Mutating a minibinder against a bacterial Rieske domain-containing protein

The binder covers a patch of strands, loops and a little helix on a bacterial Rieske domain-containing protein, where nonpolar side chains lie among charged ones. It is an 81-residue minibinder that meets this surface with its second and third helices. All structures and outcomes here are computed predictions, not experimental measurements.

Target sequence: MKKIYLCRKSEVTRENPFVFNLNHREQIVLFSTTERYFAVENRYPYAGANLHEGIVENKILMCVWRGWRFDLESGQCLNEYRTRLKTYPVFTENDKLFLVISTS

Starting binder sequence: MVEEFMKRLEKIVEGYKKEGLKIGPFAFIEYLFDLLNKEIERLRKEGKISEEEVEELFEKFYKLMVKLVKWMKQKEKEERQ

Folding the sequences together gives this model.
């Protein structure tokens, strides 16, 4: 398991999710919610939609491109059962937030 | 056809902003998507819309949704204060 520094808690709010380029192909969005921080891929599925432009209530994200809803904890799409966002664990250390990725 | 439908949607959004239908953001956004999908279905059945015009409609609708969500986020922030 590898931790990648994302940002400080002050750099992400419920209104302003934090967008991070993991590499040249993968972009991640970090959401701050009342429950906790969630990190998911920022594009889904094939249209190049930017999930950071959506709205979050509790742990549910609604995408503005198609109006699909996603459970941020599991990544599961609530509108299409075969669709799932890739999710990433978030590690908190003091005021710093880290993305946790598998090294395998 | 695209312009006329988009003007109708814009009026619905402005009405929501002024009075609110007292439904939450998720339900209102779902309603707008339902209106969009039903309109496209109707126009296709009537032969009144090309696929090029459908793409234009989705693009304009997307821009409207982005603006609406930004407004919703700002309103939610203000209500917390």
């Amino acid at each position: 398991m590898k931790k990648i520094y994302l940002c400080r808690k002050s750099e992400v709010t419920r209104e302003n999710p934090f967008v991070f380029n993991l590499n040249h192909r993968e972009q991640i969005v970090l959401f701050s919610t009342t429950e906790r921080y969630f990190a998911v891929e920022n594009r889904y599925p094939y249209a190049g939609a930017n999930l950071h432009e959506g709205i979050v209530e509790n742990k549910i994200l609604m995408c503005v491109w198609r109006g699909w809803r996603f459970d941020l904890e599991s990544g599961q799409c609530l509108n299409e059962y075969r669709t799932r966002l890739k999710t990433y664990p978030v590690f908190t250390e003091n005021d710093k937030l880290f993305l946790v990725i598998s090294t395998s | 056809m695209v312009e006329e439908f988009m003007k109708r949607l814009e009026k619905i959004v402005e009405g929501y902003k002024k009075e609110g239908l007292k439904i939450g953001p998720f339900a209102f956004i779902e309603y707008l998507f339902d209106l969009l999908n039903k309109e496209i279905e109707r126009l296709r059945k009537e032969g009144k819309i090309s696929e090029e015009e459908v793409e234009e409609l989705f693009e304009k609708f997307y821009k409207l949704m982005v603006k609406l969500v930004k407004w919703m986020k700002q309103k939610e922030k203000e209500e917390r204060q």

Each mutant is made from the parent sequence, meaning the best design so far. Mutations are always in the binder.

The first mutant is F26→W/F33→L/Y62→R. On helix 2, F26 touches target I55, E57, I60, M62 and R69, while F33 covers target V64 through G67. On helix 3, Y62 hydrogen-bonds to target E53 and touches V64 and W65. Would these mutations likely compromise the binder's hold?

Prediction: Yes, they likely would. The mutant cannot be placed reliably on the target. Altering three aromatic residues may disrupt the fit, but this result cannot apportion the blame.

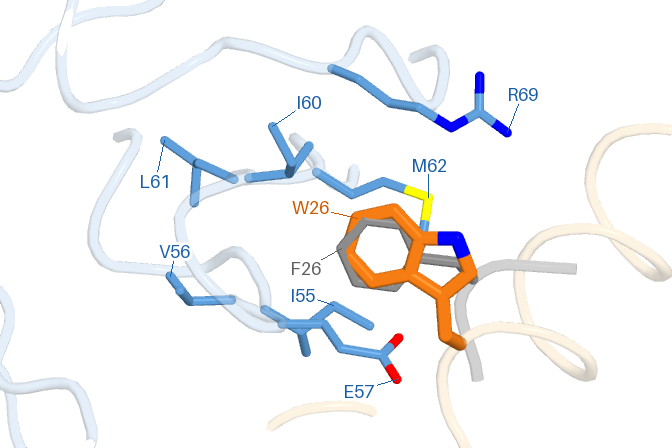
F26→W, with the old side chain gray, the new one orange, and target residues including I55, M62 and R69 blue. Dashes in these pictures mark polar contacts in a single prediction; a bond that most other predictions lack is treated as absent in the text.

E30, on binder helix 2, touches target M62 and forms a salt bridge with R69. Does E30→Q help or harm predicted binding?

Prediction: Neither, really. Glutamine keeps the M62 contact without the salt bridge, suggesting that the charge pair adds little. The parent sequence stays.

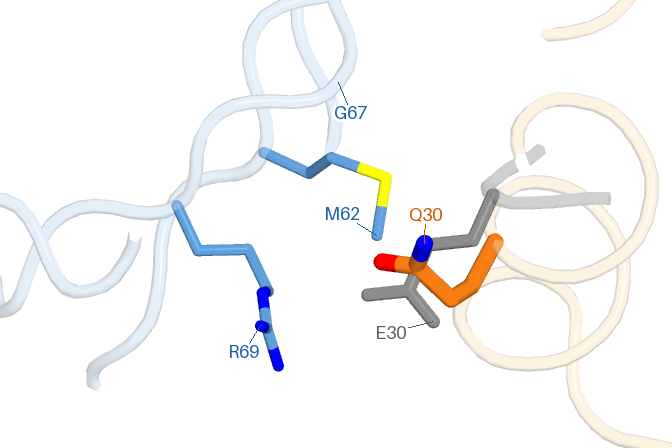
E30→Q beside target M62, G67 and R69.

R80, on binder helix 3, pairs with target E15 but also lies against the like-charged R14. Is R80→H expected to give a stronger binder, a weaker binder or no change?

Prediction: No change. Histidine only grazes E15, so lost attraction and relieved repulsion may cancel. It is not kept.

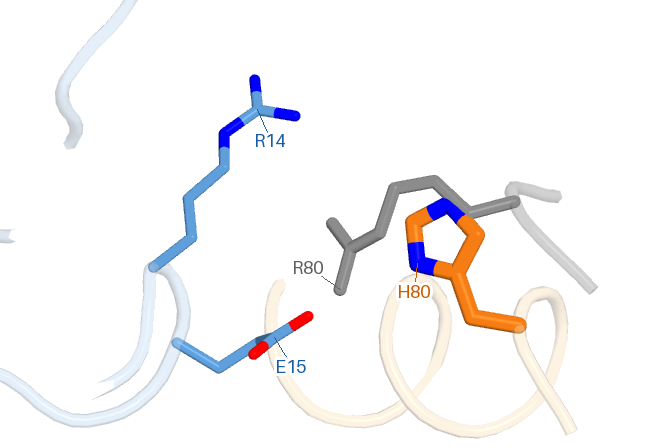
R80→H beside target R14 and E15.

K77, on binder helix 3, rests against target E15. What verdict describes the modelled effect of K77→E on binding?

Prediction: None. Glutamate makes only marginal contact with target E15 and N16, and the position may be peripheral enough to tolerate either charge. K77 stays.

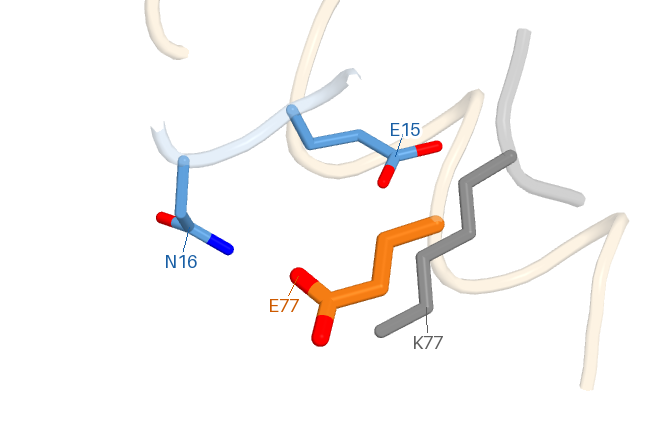
K77→E beside target E15 and N16.

K73, on binder helix 3, touches target E15 and hydrogen-bonds to the backbone of H52 and G54. Is K73→V positive, negative or null for predicted affinity?

Prediction: Strongly negative, most likely. No dependable bound arrangement emerges. Valine is short and its side chain cannot donate hydrogen bonds, so the binder probably loses an anchor.

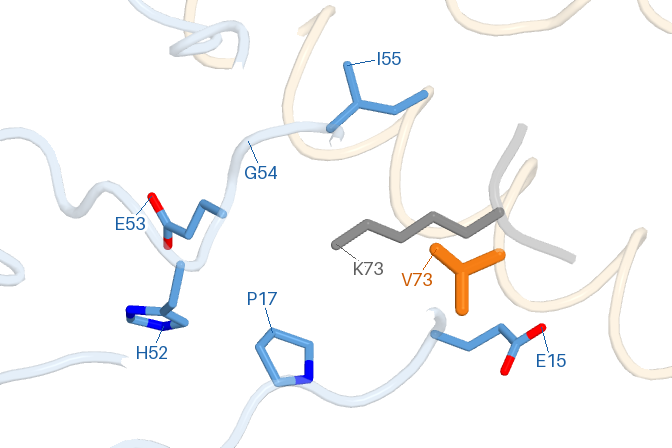
K73→V near target E15, H52 and G54.

In F26→Y/E30→P/V69→A, the original F26 lies across the target strands, E30 meets target M62 and R69, and V69 on helix 3 touches target I55 and V64. Is complex formation favoured or disfavoured?

Prediction: Disfavoured. Y26 gains hydrogen bonds to the target backbone at I55, E57 and I60, but P30 loses the salt bridge and A69 loses V64. Proline may also strain helix 2, though the individual effects cannot be separated.

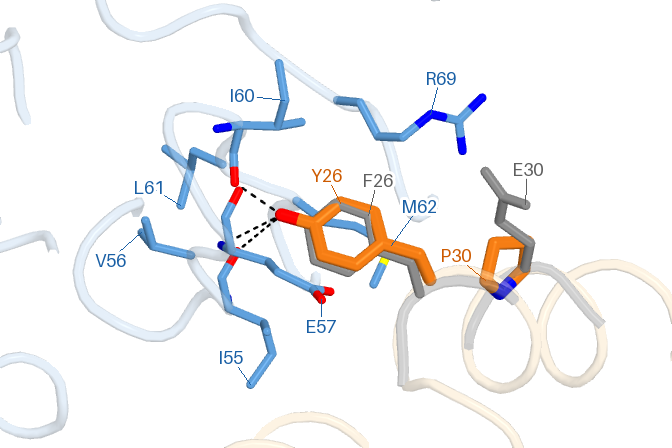
F26→Y/E30→P near target I55, E57, I60, M62 and R69.

Binder Y62 hydrogen-bonds to target E53 and sets its ring against V64 and W65. Would Y62→L likely loosen the binder's hold?

Prediction: Yes, it probably would. Leucine retains only V64, suggesting that a nonpolar side chain alone is not enough here.

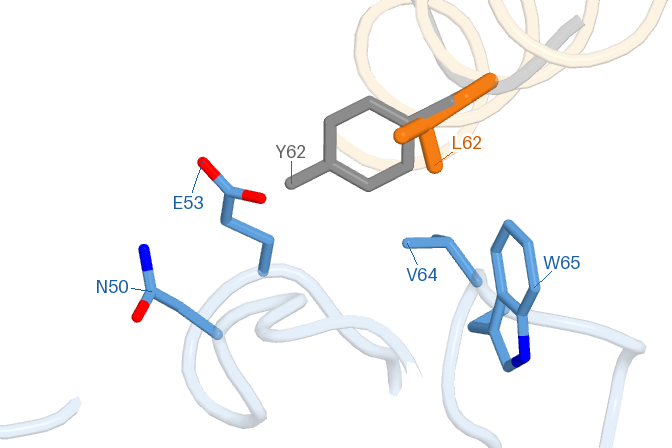
Y62→L near target E53, V64 and W65.

Y62→F removes just the hydroxyl through which that tyrosine bonds to target E53. Does it help or harm predicted binding?

Prediction: It harms binding. The ring still meets target V64 and W65, which points to the missing hydrogen bond as the cause, although nearby nonpolar contacts also shift.

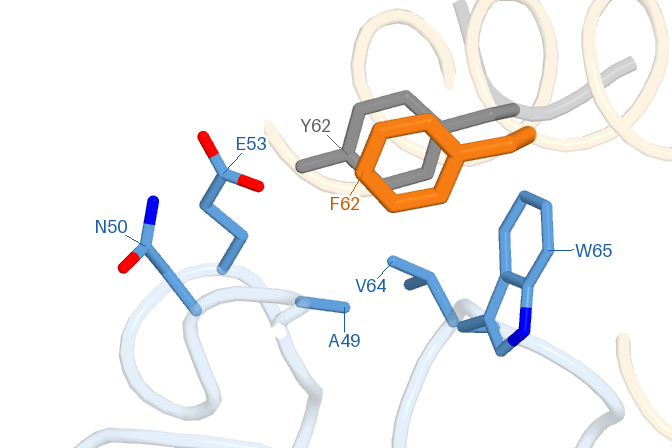
Y62→F near target E53, V64 and W65.

I29, on binder helix 2, leans on target M62. Where does I29→V belong: predicted stronger binder, weaker binder or no change?

Prediction: Stronger binder. Valine still touches M62, while binder P25 loses target I55 and binder E76 nears the like-charged target E15. These contacts do not explain the gain. The mutant becomes the parent sequence.

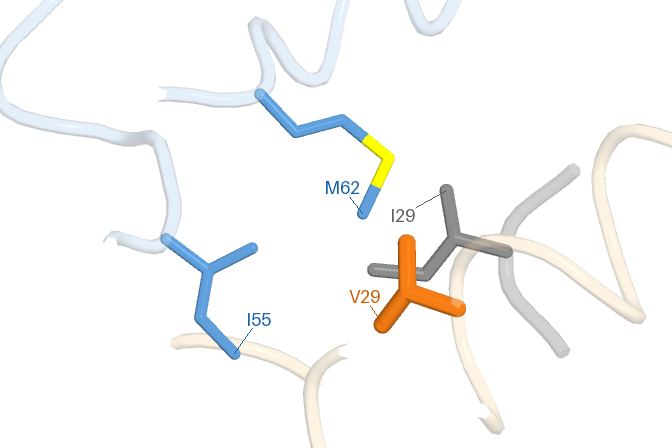
I29→V beside target I55 and M62.

G24, in a binder loop, has no lasting contact with the target. What is the expected binding consequence of G24→N?

Prediction: None. Asparagine hydrogen-bonds to target E57, perhaps only making up for bonds that both give up with water. G24 stays.

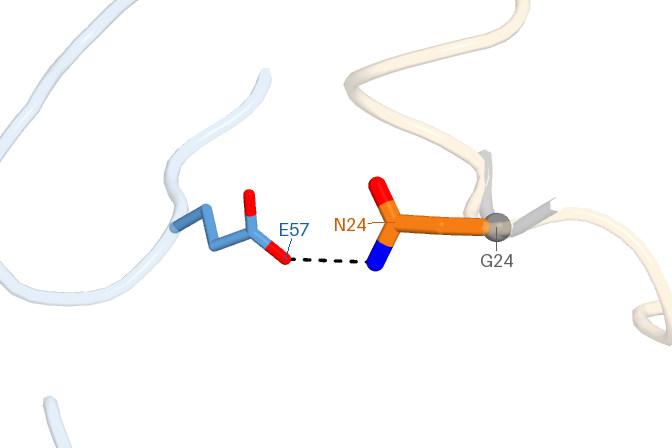
G24→N beside target E57.

Binder F33 covers the target loop from V64 through G67. Does F33→L alone rate as positive, negative or null for computed affinity?

Prediction: Negative, most likely, and by a wide margin. Leucine touches only target M62 and G67, and binder F26 loses target I55. The broad ring seems necessary to span this loop.

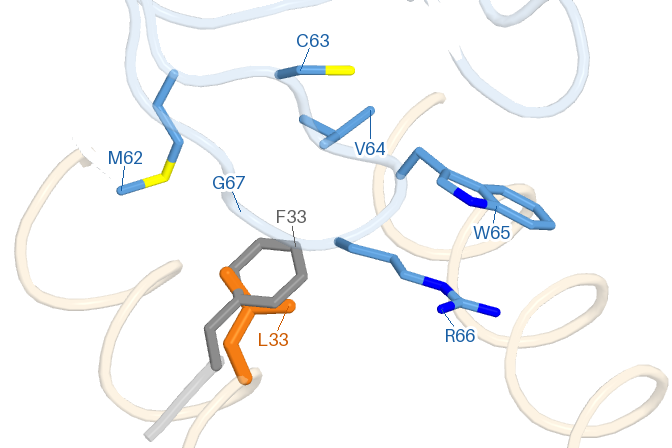
F33→L beside target M62 through G67.

F58, on binder helix 3, lies against target R66. Does F58→W favour or disfavour complex formation?

Prediction: Neither. Tryptophan meets the same arginine, so the larger ring appears to offer nothing extra. F58 stays.

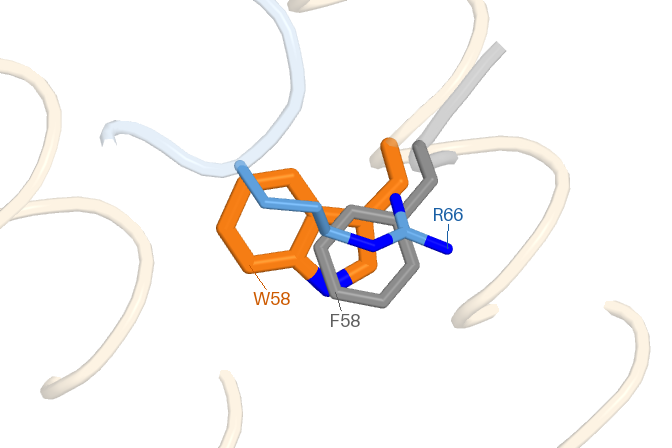
F58→W beside target R66.

Binder K73 touches target E15 and bonds to the backbone of H52 and G54. Would K73→R likely compromise the hold?

Prediction: Unlikely; the hold would probably tighten. Arginine keeps these interactions and reaches target P17, while binder V29 gains target I55. Its broad, charged tip may fill the site better while still donating hydrogen bonds. R73 joins V29 in the parent sequence.

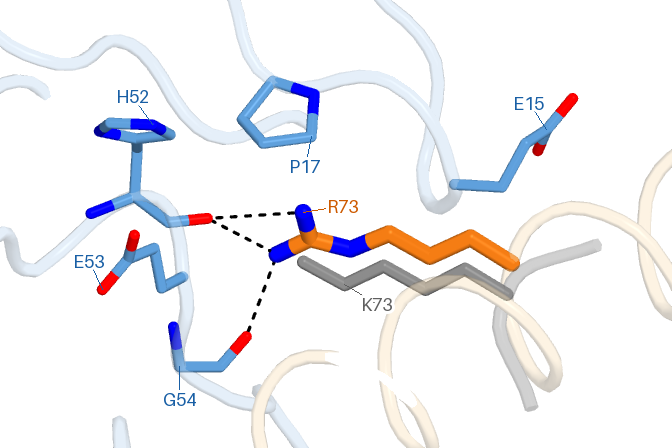
K73→R near target E15, P17, H52 and G54.

In this new parent sequence, F58 still rests on target R66. Does F58→W help or harm predicted binding here?

Prediction: Neither, really. The R66 contact persists, and binder F33 trades target W65 for M62. Either ring seems adequate, and F58 is retained.

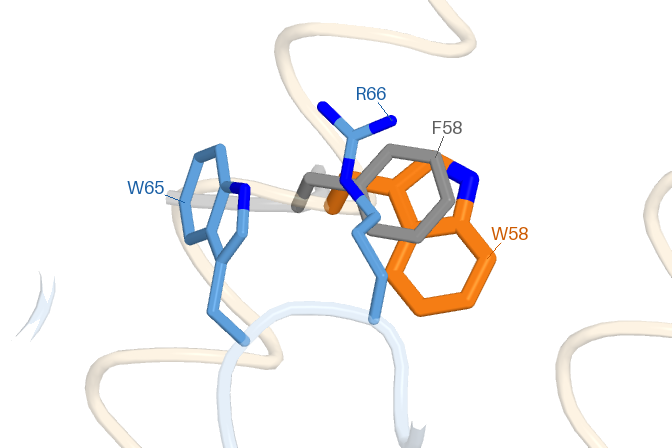
F58→W beside target W65 and R66.

M65, on binder helix 3, touches target V64. Is M65→A modelled as a stronger binder, a weaker binder or no change?

Prediction: No change. Alanine still reaches V64, so methionine's length appears dispensable. The mutation is not carried forward.

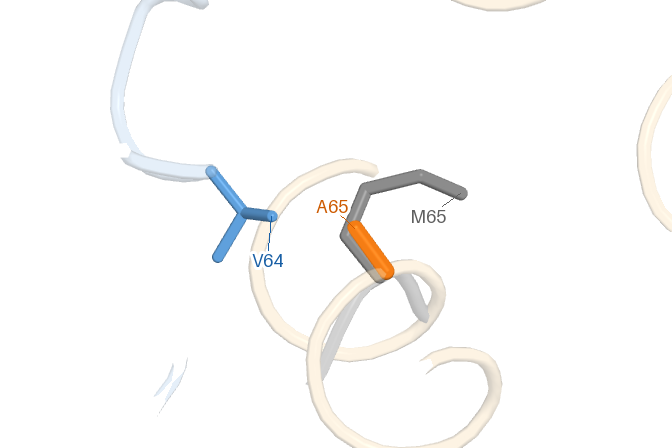
M65→A beside target V64.

E30→Q/N37→Y/E59→R replaces E30, which meets target M62 and R69, along with N37 on helix 2 and E59 on helix 3, neither in regular contact with the target. Which word describes the expected effect on binding?

Prediction: Improvement. Y37 lies against target R66 and hydrogen-bonds to its backbone, R59 brushes target W65, and Q30 keeps only M62. Binder F33 also gains M62. Y37 is a plausible contributor, given that E30→Q was neutral earlier, but no mutant isolates it. All three mutations enter the parent sequence.

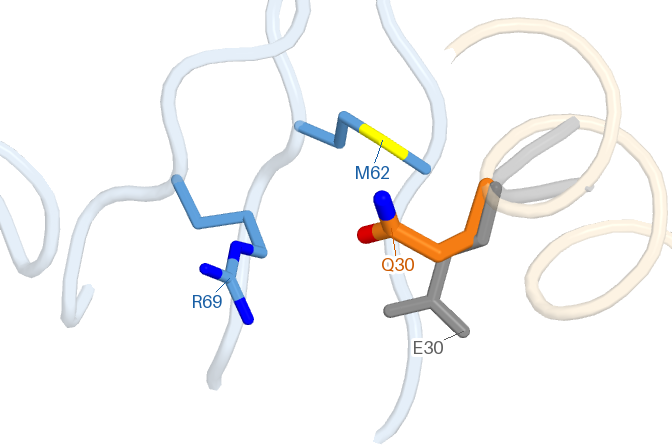
E30→Q beside target M62 and R69.

E76, on binder helix 3, forms a salt bridge with target R14 while touching the like-charged E15. Is E76→Q positive, negative or null for predicted affinity?

Prediction: Null, most likely. Glutamine only skims E15, and losing an attraction together with a repulsion may balance out. E76 stays.

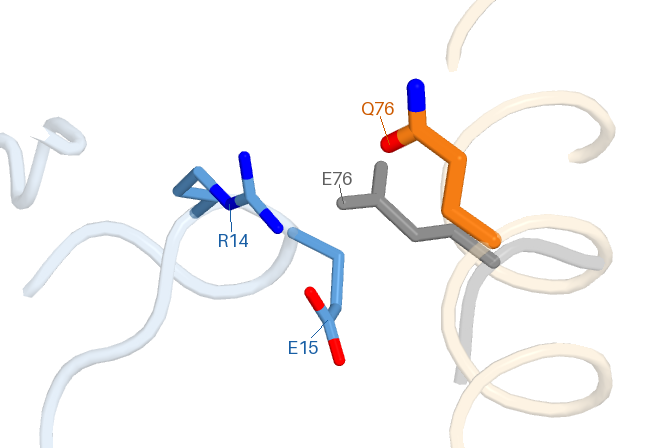
E76→Q beside target R14 and E15.

S50 sits in a binder loop without sustained target contact. Is complex formation favoured or disfavoured by S50→T?

Prediction: Neither; formation is essentially unaffected. Threonine also stays clear of the target, which probably explains the result. It is not kept.

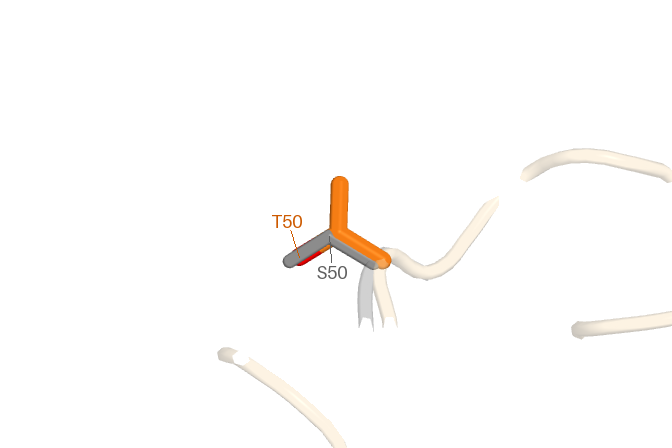
S50→T, with no target residue near enough to show.

The best design overall carries I29→V/E30→Q/N37→Y/E59→R/K73→R. It is predicted to bind far better than the starting design, and its interface is modelled with confidence.

Final binder sequence: MVEEFMKRLEKIVEGYKKEGLKIGPFAFVQYLFDLLYKEIERLRKEGKISEEEVEELFRKFYKLMVKLVKWMRQKEKEERQ

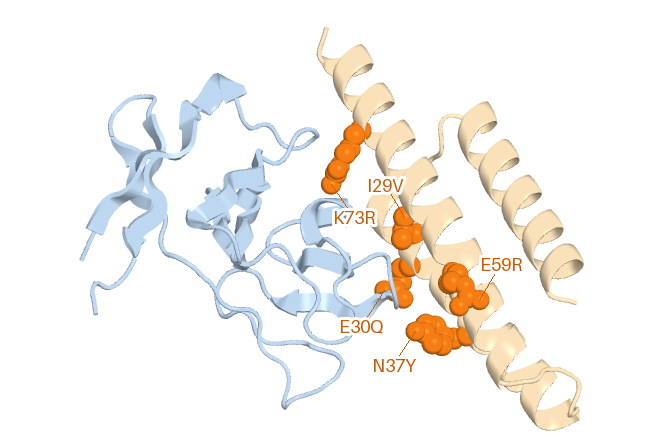
The final complex, with the target pale blue, the binder pale orange and the mutated side chains as orange spheres.

The predictions favour a binder with three main anchors. Position 33 needs a broad ring across the target's V64 to G67 loop. Position 62 needs tyrosine, with its ring against target V64 and W65 and its hydroxyl reaching E53. Position 73 needs a long, positive hydrogen-bond donor, preferably arginine, for the target backbone at H52 and G54.

Around these anchors, the favoured design has valine at 29 against target I55 and M62, and aromatic residues at 37 and 58 against target R66, although Y37 is tested only alongside Q30 and R59. Binder F26 covers the target strands but is never varied alone. Individual charge changes at binder positions 30, 76, 77 and 80 make little predicted difference, as does trimming 65. The predictions argue against leucine at 33, valine at 73 and loss of the hydroxyl at 62, and, less certainly, against proline within helix 2.